# Mutating a minibinder against a DUF4160 protein

The target was a DUF4160 domain-containing protein from Chloroflexota, or possibly just one domain of it.

Target sequence: MSPTVLNRREHGFDVRIYTKDHAPAHVHVFNGDNEAKVSLDPIAVIDNWGFSNRDIKNILELILKYQARLLQVWDTYHPIRQEGDEDDSSE

Starting binder: QETIEEIKEIFAEAKELMPEADKTLRKLLEYYYKKVIAAAENGEDREKYRQYLQMFLIYADIVVDRYEERNGKKGGKKKKKKKKKKKKKKN

Predicted complex (target, then binder):
Amino acid sequence: MSPTVLNRREHGFDVRIYTKDHAPAHVHVFNGDNEAKVSLDPIAVIDNWGFSNRDIKNILELILKYQARLLQVWDTYHPIRQEGDEDDSSE
Amino acid sequence: QETIEEIKEIFAEAKELMPEADKTLRKLLEYYYKKVIAAAENGEDREKYRQYLQMFLIYADIVVDRYEERNGKKGGKKKKKKKKKKKKKKN
Repeated sequence: MSPTVLNRREHGFDVRIYTKDHAPAHVHVFNGDNEAKVSLDPIAVIDNWGFSNRDIKNILELILKYQARLLQVWDTYHPIRQEGDEDDSSE
Repeated sequence: QETIEEIKEIFAEAKELMPEADKTLRKLLEYYYKKVIAAAENGEDREKYRQYLQMFLIYADIVVDRYEERNGKKGGKKKKKKKKKKKKKKN
């Protein structure tokens, strides 16, 4: 149960971000029986189940176009680990 | 050896064809170019070399495709061997 961030009707692929997954930031891409995992920084195919090279190229173009938005969604689900509230503020 | 020279030629060509508005694509192409060259020169991690090379070649192909779309030159670049891997999925 993961929210679809980019849907297949508009983009040709369903792109989903899973809250249970951990760094490095990545998405899961689906179309029909095919699935791929794609990291977001750098953008790279981690795993591919059924997509052709042509599909992978199209997927990478889609991820390139929406990288900033996808990273934003990833960060919403996986907040950056910070050590308490330490700022640069002076004492 | 000749792989390194081919990679350098592909990179030089892609840089000449690269649209100036695609900063992210430029950074990804340069990133993977450097990784591929470093891996080829060190000759040690063949799995990483293959991953970096695959990503480099795909991004270079995207650069060429965007150039060809802009300039009306559409054609099959090349037909490399295709690897069809069947999913090890059970019915």

All structures and effects described here were predicted by computation, and none was checked at the bench.

## Binder helix 2 and the target's P42–A44 stretch

Trial 1 made the binder mutations L17F, E20P and Y32F. L17 in helix 1 and E20 in the following loop had no lasting contact with the target, while Y32 in helix 2 only grazed target P42, I43 and A44.

Predicted affinity increased greatly, and this became the best design so far. F32 settled against target A44, and binder R66 gained a salt bridge to target E61. Dropping the hydroxyl may have suited the ring to a nonpolar spot, but F17 and P20, though still clear of the target, could have helped by shaping the fold.

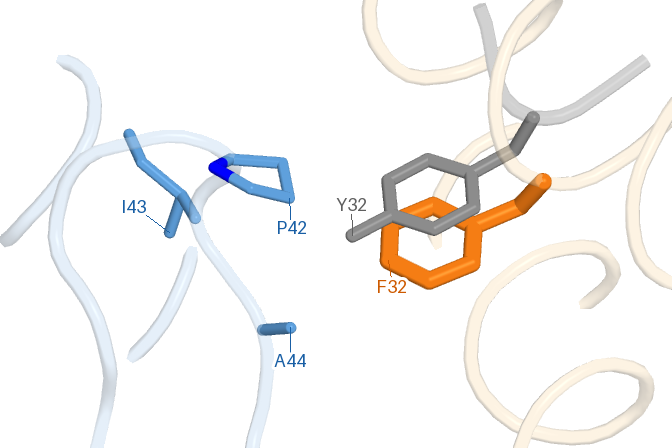
Y32F beside target P42, I43 and A44, with the old side chain in gray, the new one in orange and target residues in blue. Here and below, any dashes link polar atoms that lie close in one sampled model; a bond that most other predictions lack is treated as absent in the text.

Trial 2 tried L25N and R66H. L25 in helix 2 brushed target L64, and R66 in helix 3 held that salt bridge to target E61.

The variant underperformed badly in silico and had no reliable binding pose. Histidine is shorter than arginine and mostly uncharged, so it probably could not keep the bridge, and asparagine put a polar group where a greasy one had been. Either could have been responsible.

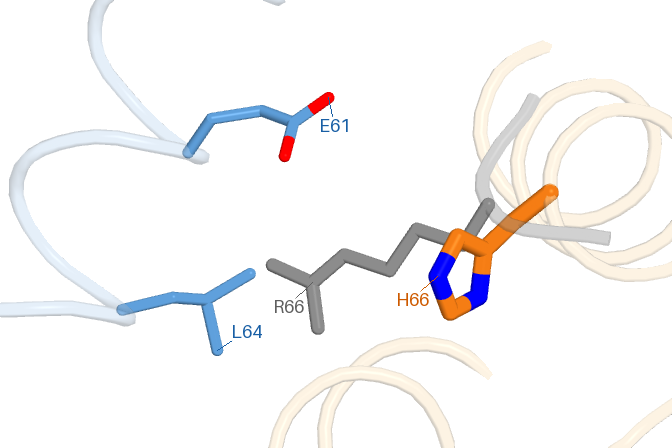
R66H near target E61 and L64, with the variant overlaid on the earlier pose.

Trial 3 combined L28Y, F32Y and I58E. L28 lay against target P42, I43 and L64, F32 against A44, and I58 in helix 3 against I56, K57 and L60.

Predicted binding was reduced. The binder adopted a different pose, in which none of the new residues held on to the target. Added hydroxyls and a carboxylate plausibly made this face too polar for the hydrophobic patch it had covered.

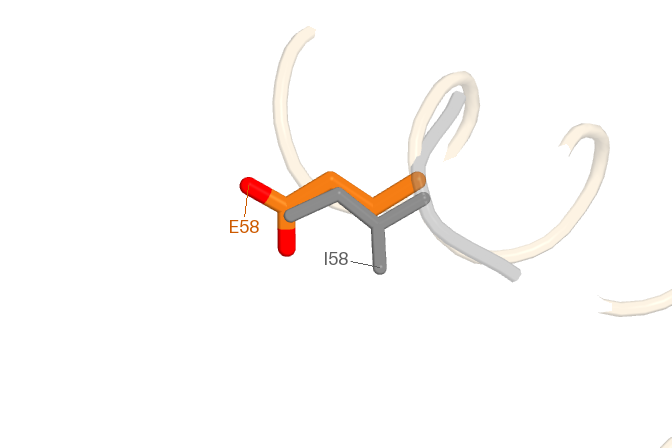
I58E, with the old binder overlaid on the new pose and no target residue near enough to draw.

## Binder helix 3 along the target helix

Trial 4 introduced M55Q, D61A and D65P. M55 rested on target A44, V45 and L60. Binder D61 and D65 both formed salt bridges with target K57, and D61 also lay against its side chain.

Predicted affinity decreased sharply, and the binder could not be placed with confidence. Both of K57's acidic partners were gone, a polar amide had replaced a hydrophobic side chain, and proline likely disturbed the helix.

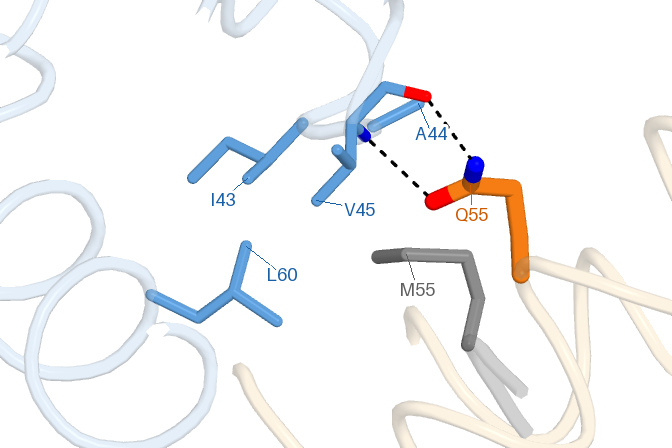
M55Q with target I43, A44, V45 and L60.

In trial 5 the mutations were D61P, I62V and D65N. Alongside the aspartates that paired with target K57, binder I62 leaned on target K57 and E61.

This set also fell far short in silico, with no dependable pose. Asparagine keeps aspartate's shape without its charge, and valine offers less surface than isoleucine. Proline, which cannot donate a backbone hydrogen bond, may have bent the helix too.

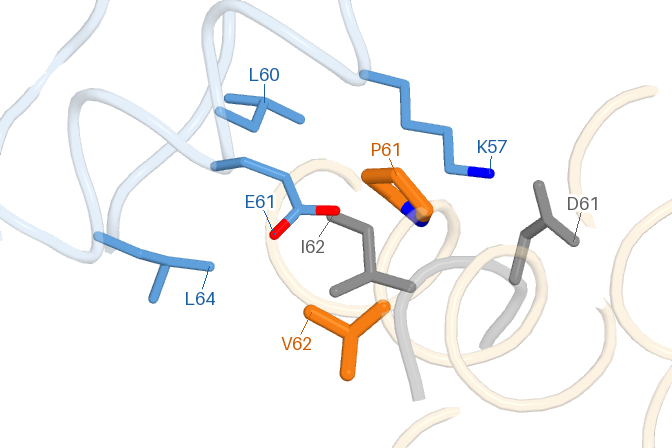
I62V and D61P near target K57, L60, E61 and L64, with the variant overlaid on the earlier pose.

Trial 6 paired M55P with I62L, changing the residue that covered target A44, V45 and L60 and the one beside target K57 and E61.

Predicted binding was greatly reduced, and no convincing complex emerged. Proline was the likelier culprit, since it loses methionine's reach and strains a helix, but the milder leucine swap was not tested alone.

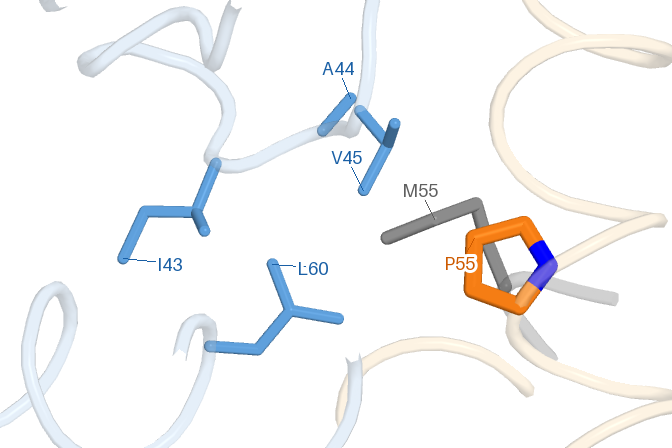
M55P with target I43, A44, V45 and L60.

## The rim around target P42 and L64

Trial 7 made K27R and L28M in helix 2. K27 had no persistent target contact, whereas L28 touched target P42, I43 and L64.

The variant outperformed the best design so far in silico and took its place. R27 stayed off the target, M28 kept P42 and I43, and binder T24 now rested on target L64. Flexible, unbranched methionine may have let the helix seat better, although a contribution from R27 could not be excluded.

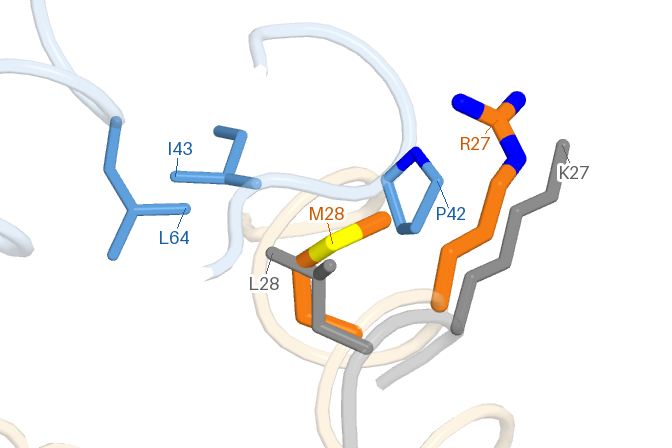
L28M and K27R with target P42, I43 and L64.

Trial 8 tested A12S and E13Q in helix 1 and D22S in the loop after it. None of the original residues engaged the target.

Predicted affinity decreased. The replacements made no contacts either, but binder L25 moved against target L64 and binder I58 lost target I56. The contacts did not clearly explain the result, though serine's weaker preference for helices could have mattered at position 12.

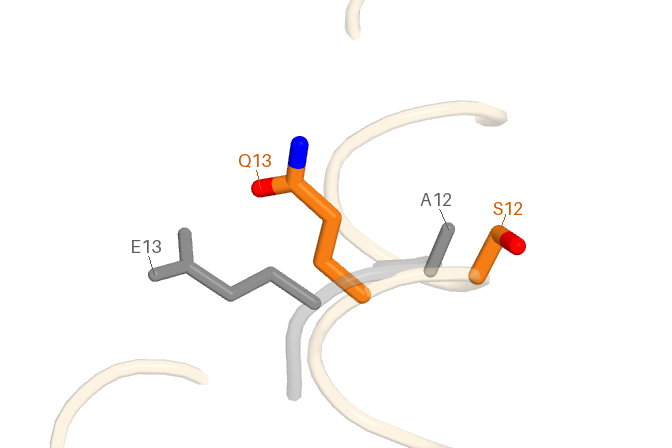
A12S and E13Q, with no target residue near enough to draw.

Trial 9 brought together E6D, Y31R and I62M. E6 in helix 1 was clear of the target, Y31 in helix 2 lay on target P42, and I62 touched target K57, E61 and L64.

This design underperformed in silico. R31 kept P42 and added a salt bridge to target D41, and M62 reached target L60 as well. However, binder Q54 lost its hydrogen bond to target N53, M55 lost target V45, and I58 lost target I56. The local gains apparently came at the expense of the fit earlier in helix 3.

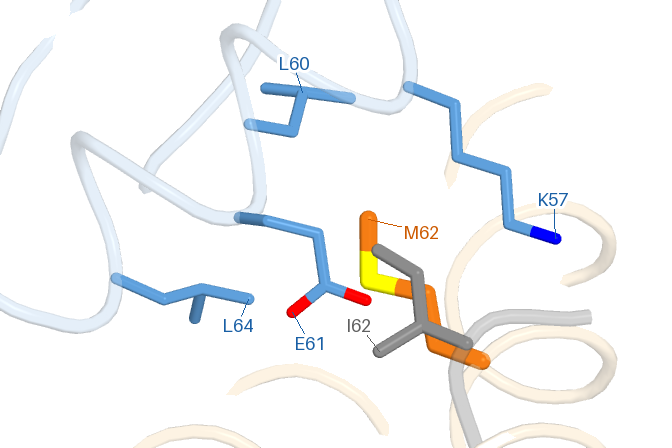
I62M with target K57, L60, E61 and L64.

## The face opposite target K57, L60 and L64

Trial 10 carried M55L, Y59D and D65L. M55 covered target A44, V45 and L60. Y59 hydrogen-bonded to the backbone of target I43 while lying against L60 and L64. D65 bridged to target K57 but also sat near the like-charged target E61.

Predicted binding dropped steeply, leaving no trustworthy pose. Aspartate could hardly span tyrosine's distance to the backbone and would put charge beside target leucines. Any relief of repulsion from D65L evidently did not make up for the combined losses.

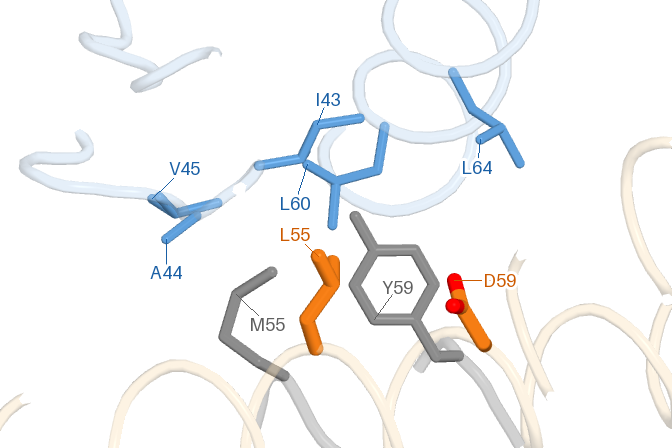
M55L and Y59D with target I43, A44, V45, L60 and L64.

Trial 11 consisted of I58E, D61H and D65E. I58 nestled against target I56, K57 and L60, and both aspartates paired with target K57.

A large decrease in predicted affinity followed, and the binder's position became uncertain. Extra acid near K57 might look attractive, but position 58 also faced hydrophobic residues, where charge is costly. Histidine probably gave up a salt bridge too.

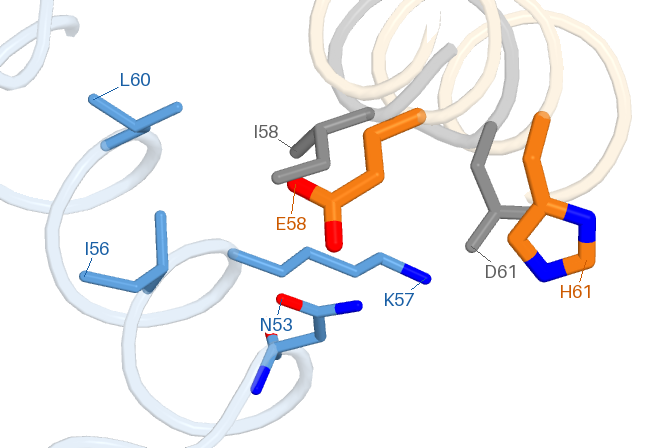
I58E and D61H near target N53, I56, K57 and L60, with the variant overlaid on the earlier pose.

Trial 12 joined K23E with I62M. K23 in helix 2 did not engage the target, while I62 sat against target K57, E61 and L64.

Predicted binding was reduced. E23 made no contact, and M62 traded target K57 for L60. Binder I58 lost target I56, Y59 lost target L60, and D65 no longer sat close to target E61. The longer methionine may have crowded its neighbors off their partners.

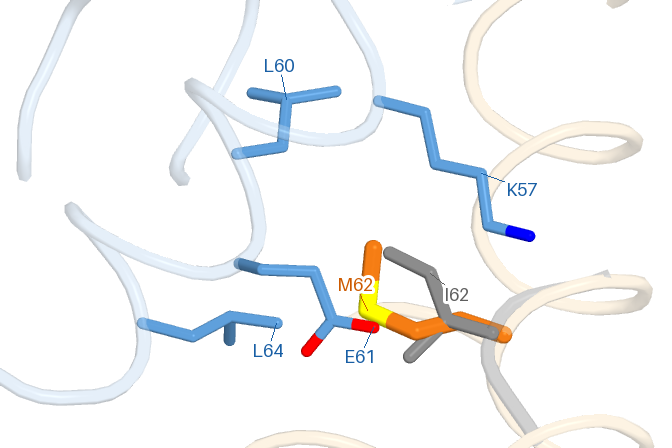
I62M among target K57, L60, E61 and L64.

Trial 13 repeated Y31R and I62M without E6D, again replacing the ring on target P42 and the isoleuc­ine on target K57, E61 and L64.

It underperformed in silico, so E6D was not needed for a decline. R31 again bridged to target D41, M62 added target L60, and binder Q51 hydrogen-bonded to the backbone of target V45. Yet Q54 lost target N53, and I58 lost target I56 and K57. Every I62M variant loosened I58, which cast suspicion on methionine here, though it was never tried alone.

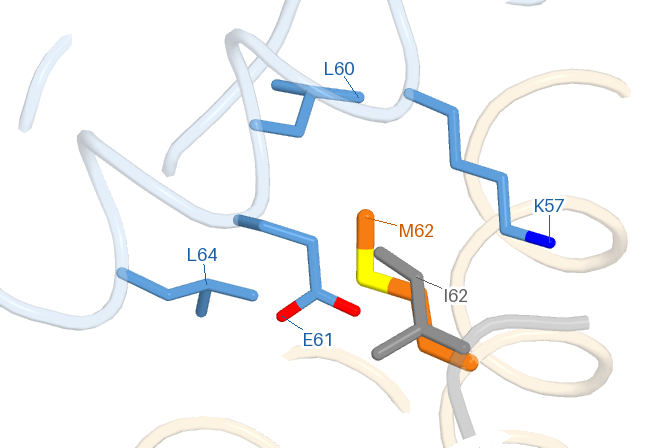
I62M next to target K57, L60, E61 and L64.

Trial 14 applied Y59M, D61F and R66F. Y59 held the backbone of target I43 and touched L60 and L64, D61 paired with target K57, and R66 by then only skimmed target E61 and L64.

Predicted affinity fell heavily, and the modelled complex was unreliable. These greasy side chains could supply neither the hydrogen bond nor the salt bridge, suggesting that hydrophobic surface alone was not enough.

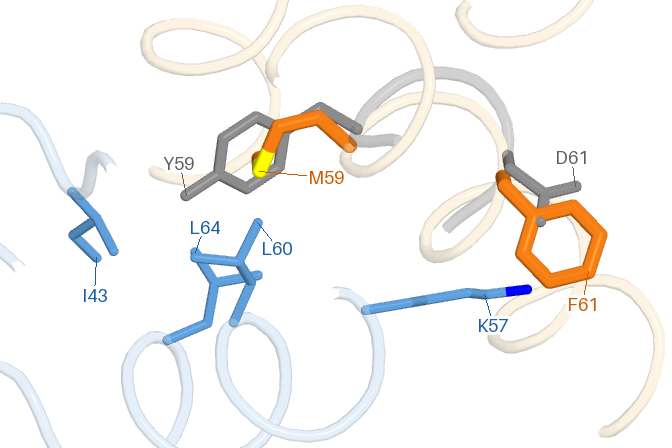
Y59M and D61F near target I43, K57, L60 and L64, with the variant overlaid on the earlier pose.

## The helix 2 edge and the lysine-rich tail

Trial 15 combined the reversion M28L with K81L. M28 touched target P42 and I43, and K81 in helix 4 had no regular target contact.

Predicted binding was reduced. L28 kept both partners and L81 gained none, but binder T24 came away from target L64. This mirrored trial 7 with R27 still present, supporting a role for M28, although K81L clouded the comparison.

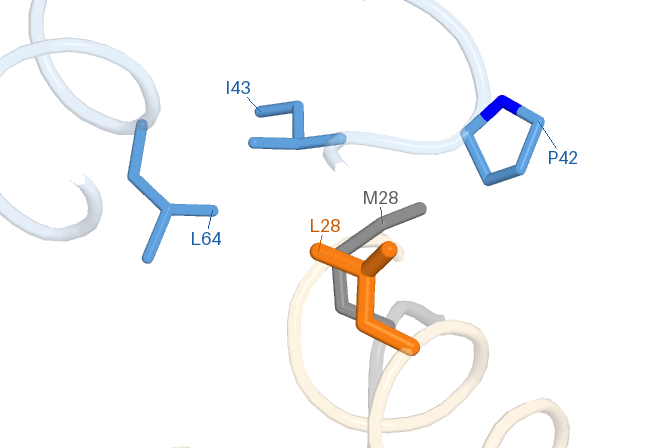
M28L with target P42, I43 and L64.

Trial 16 changed helix 4 with K77E and K89L. Neither lysine stayed in touch with the target.

Predicted binding was essentially unchanged, and the mutations were not kept. Neither new residue reached the target, consistent with these positions contributing little.

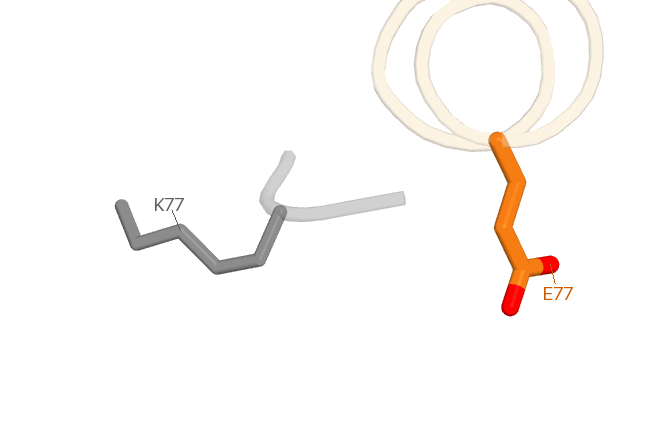
K77E, with the old binder overlaid on the new pose and no target residue near enough to draw.

Trial 17 tried L25I and I58Y. L25 made only glancing contact with target L64, while I58 lay against target I56, K57 and L60.

The variant underperformed by a wide margin in silico and lacked a credible pose. Tyrosine may have been too bulky for isoleucine's niche, and a branch closer to the backbone at position 25 could have upset the binder's own packing.

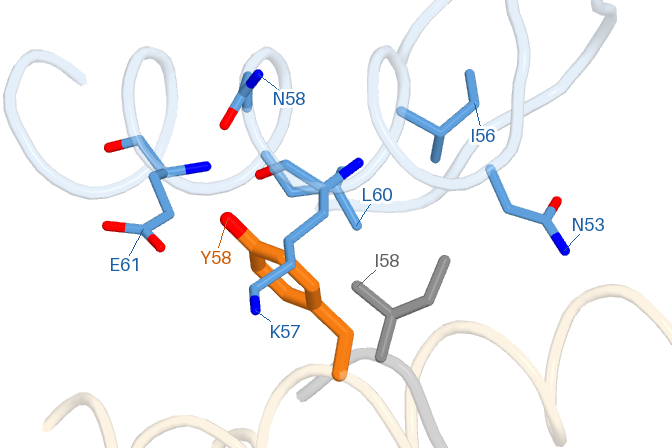
I58Y near target N53, I56, K57, N58, L60 and E61, with the variant overlaid on the earlier pose.

Trial 18 paired L25F with F32Y, altering the leucine that brushed target L64 and the ring on target A44.

Predicted affinity decreased drastically, with no well-defined pose. The starting design had docked with Y32, so the hydroxyl alone seemed an incomplete explanation. Polar, branched and aromatic replacements of L25 had all accompanied large losses, hinting at a specific structural role, though none was isolated.

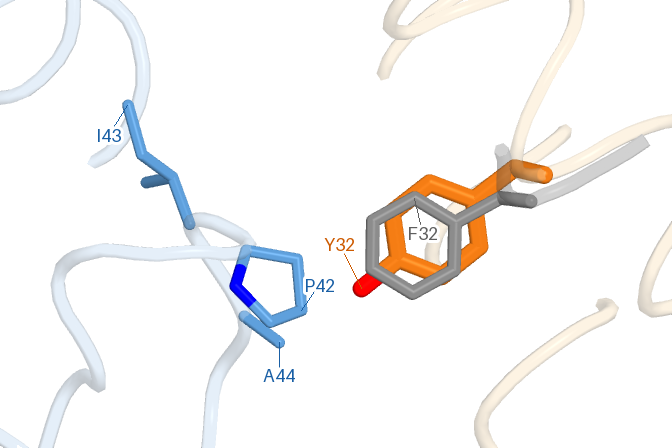
F32Y near target P42, I43 and A44, with the variant overlaid on the earlier pose.

## The whole interface

The best design overall came from trial 7 and carried L17F, E20P, K27R, L28M and Y32F. It far outperformed the start in silico, and its interface was predicted with confidence.

Final binder: QETIEEIKEIFAEAKEFMPPADKTLRRMLEYFYKKVIAAAENGEDREKYRQYLQMFLIYADIVVDRYEERNGKKGGKKKKKKKKKKKKKKN

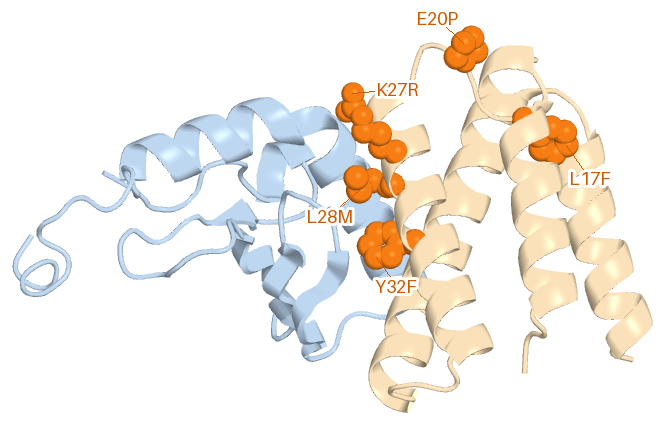
The final complex, with the target in pale blue, the binder in pale orange and side chains that differ from the start as orange spheres.

The predictions favored a hydrophobic face secured by well-placed polar groups, though the grouped mutations left individual preferences tentative. On binder helix 2, that meant flexible M28 on target P42 and I43, aromatic Y31 on P42, nonpolar F32 on A44, and T24 beside L64.

On helix 3, they favored M55 over target A44, V45 and L60, with compact isoleucines at 58 and 62 along the target helix. Y59 supplied both a ring for target L60 and L64 and a hydrogen bond to the I43 backbone. Binder Q54 hydrogen-bonded to target N53, and acidic D61 and D65 paired with target K57.

The predictions argued against proline in helix 3, charge at 58 or 59, longer or bulkier side chains at 58 or 62, stripping away K57's acidic partners, and replacing L25. A new salt bridge at the rim did not pay off when contacts along helix 3 were lost with it.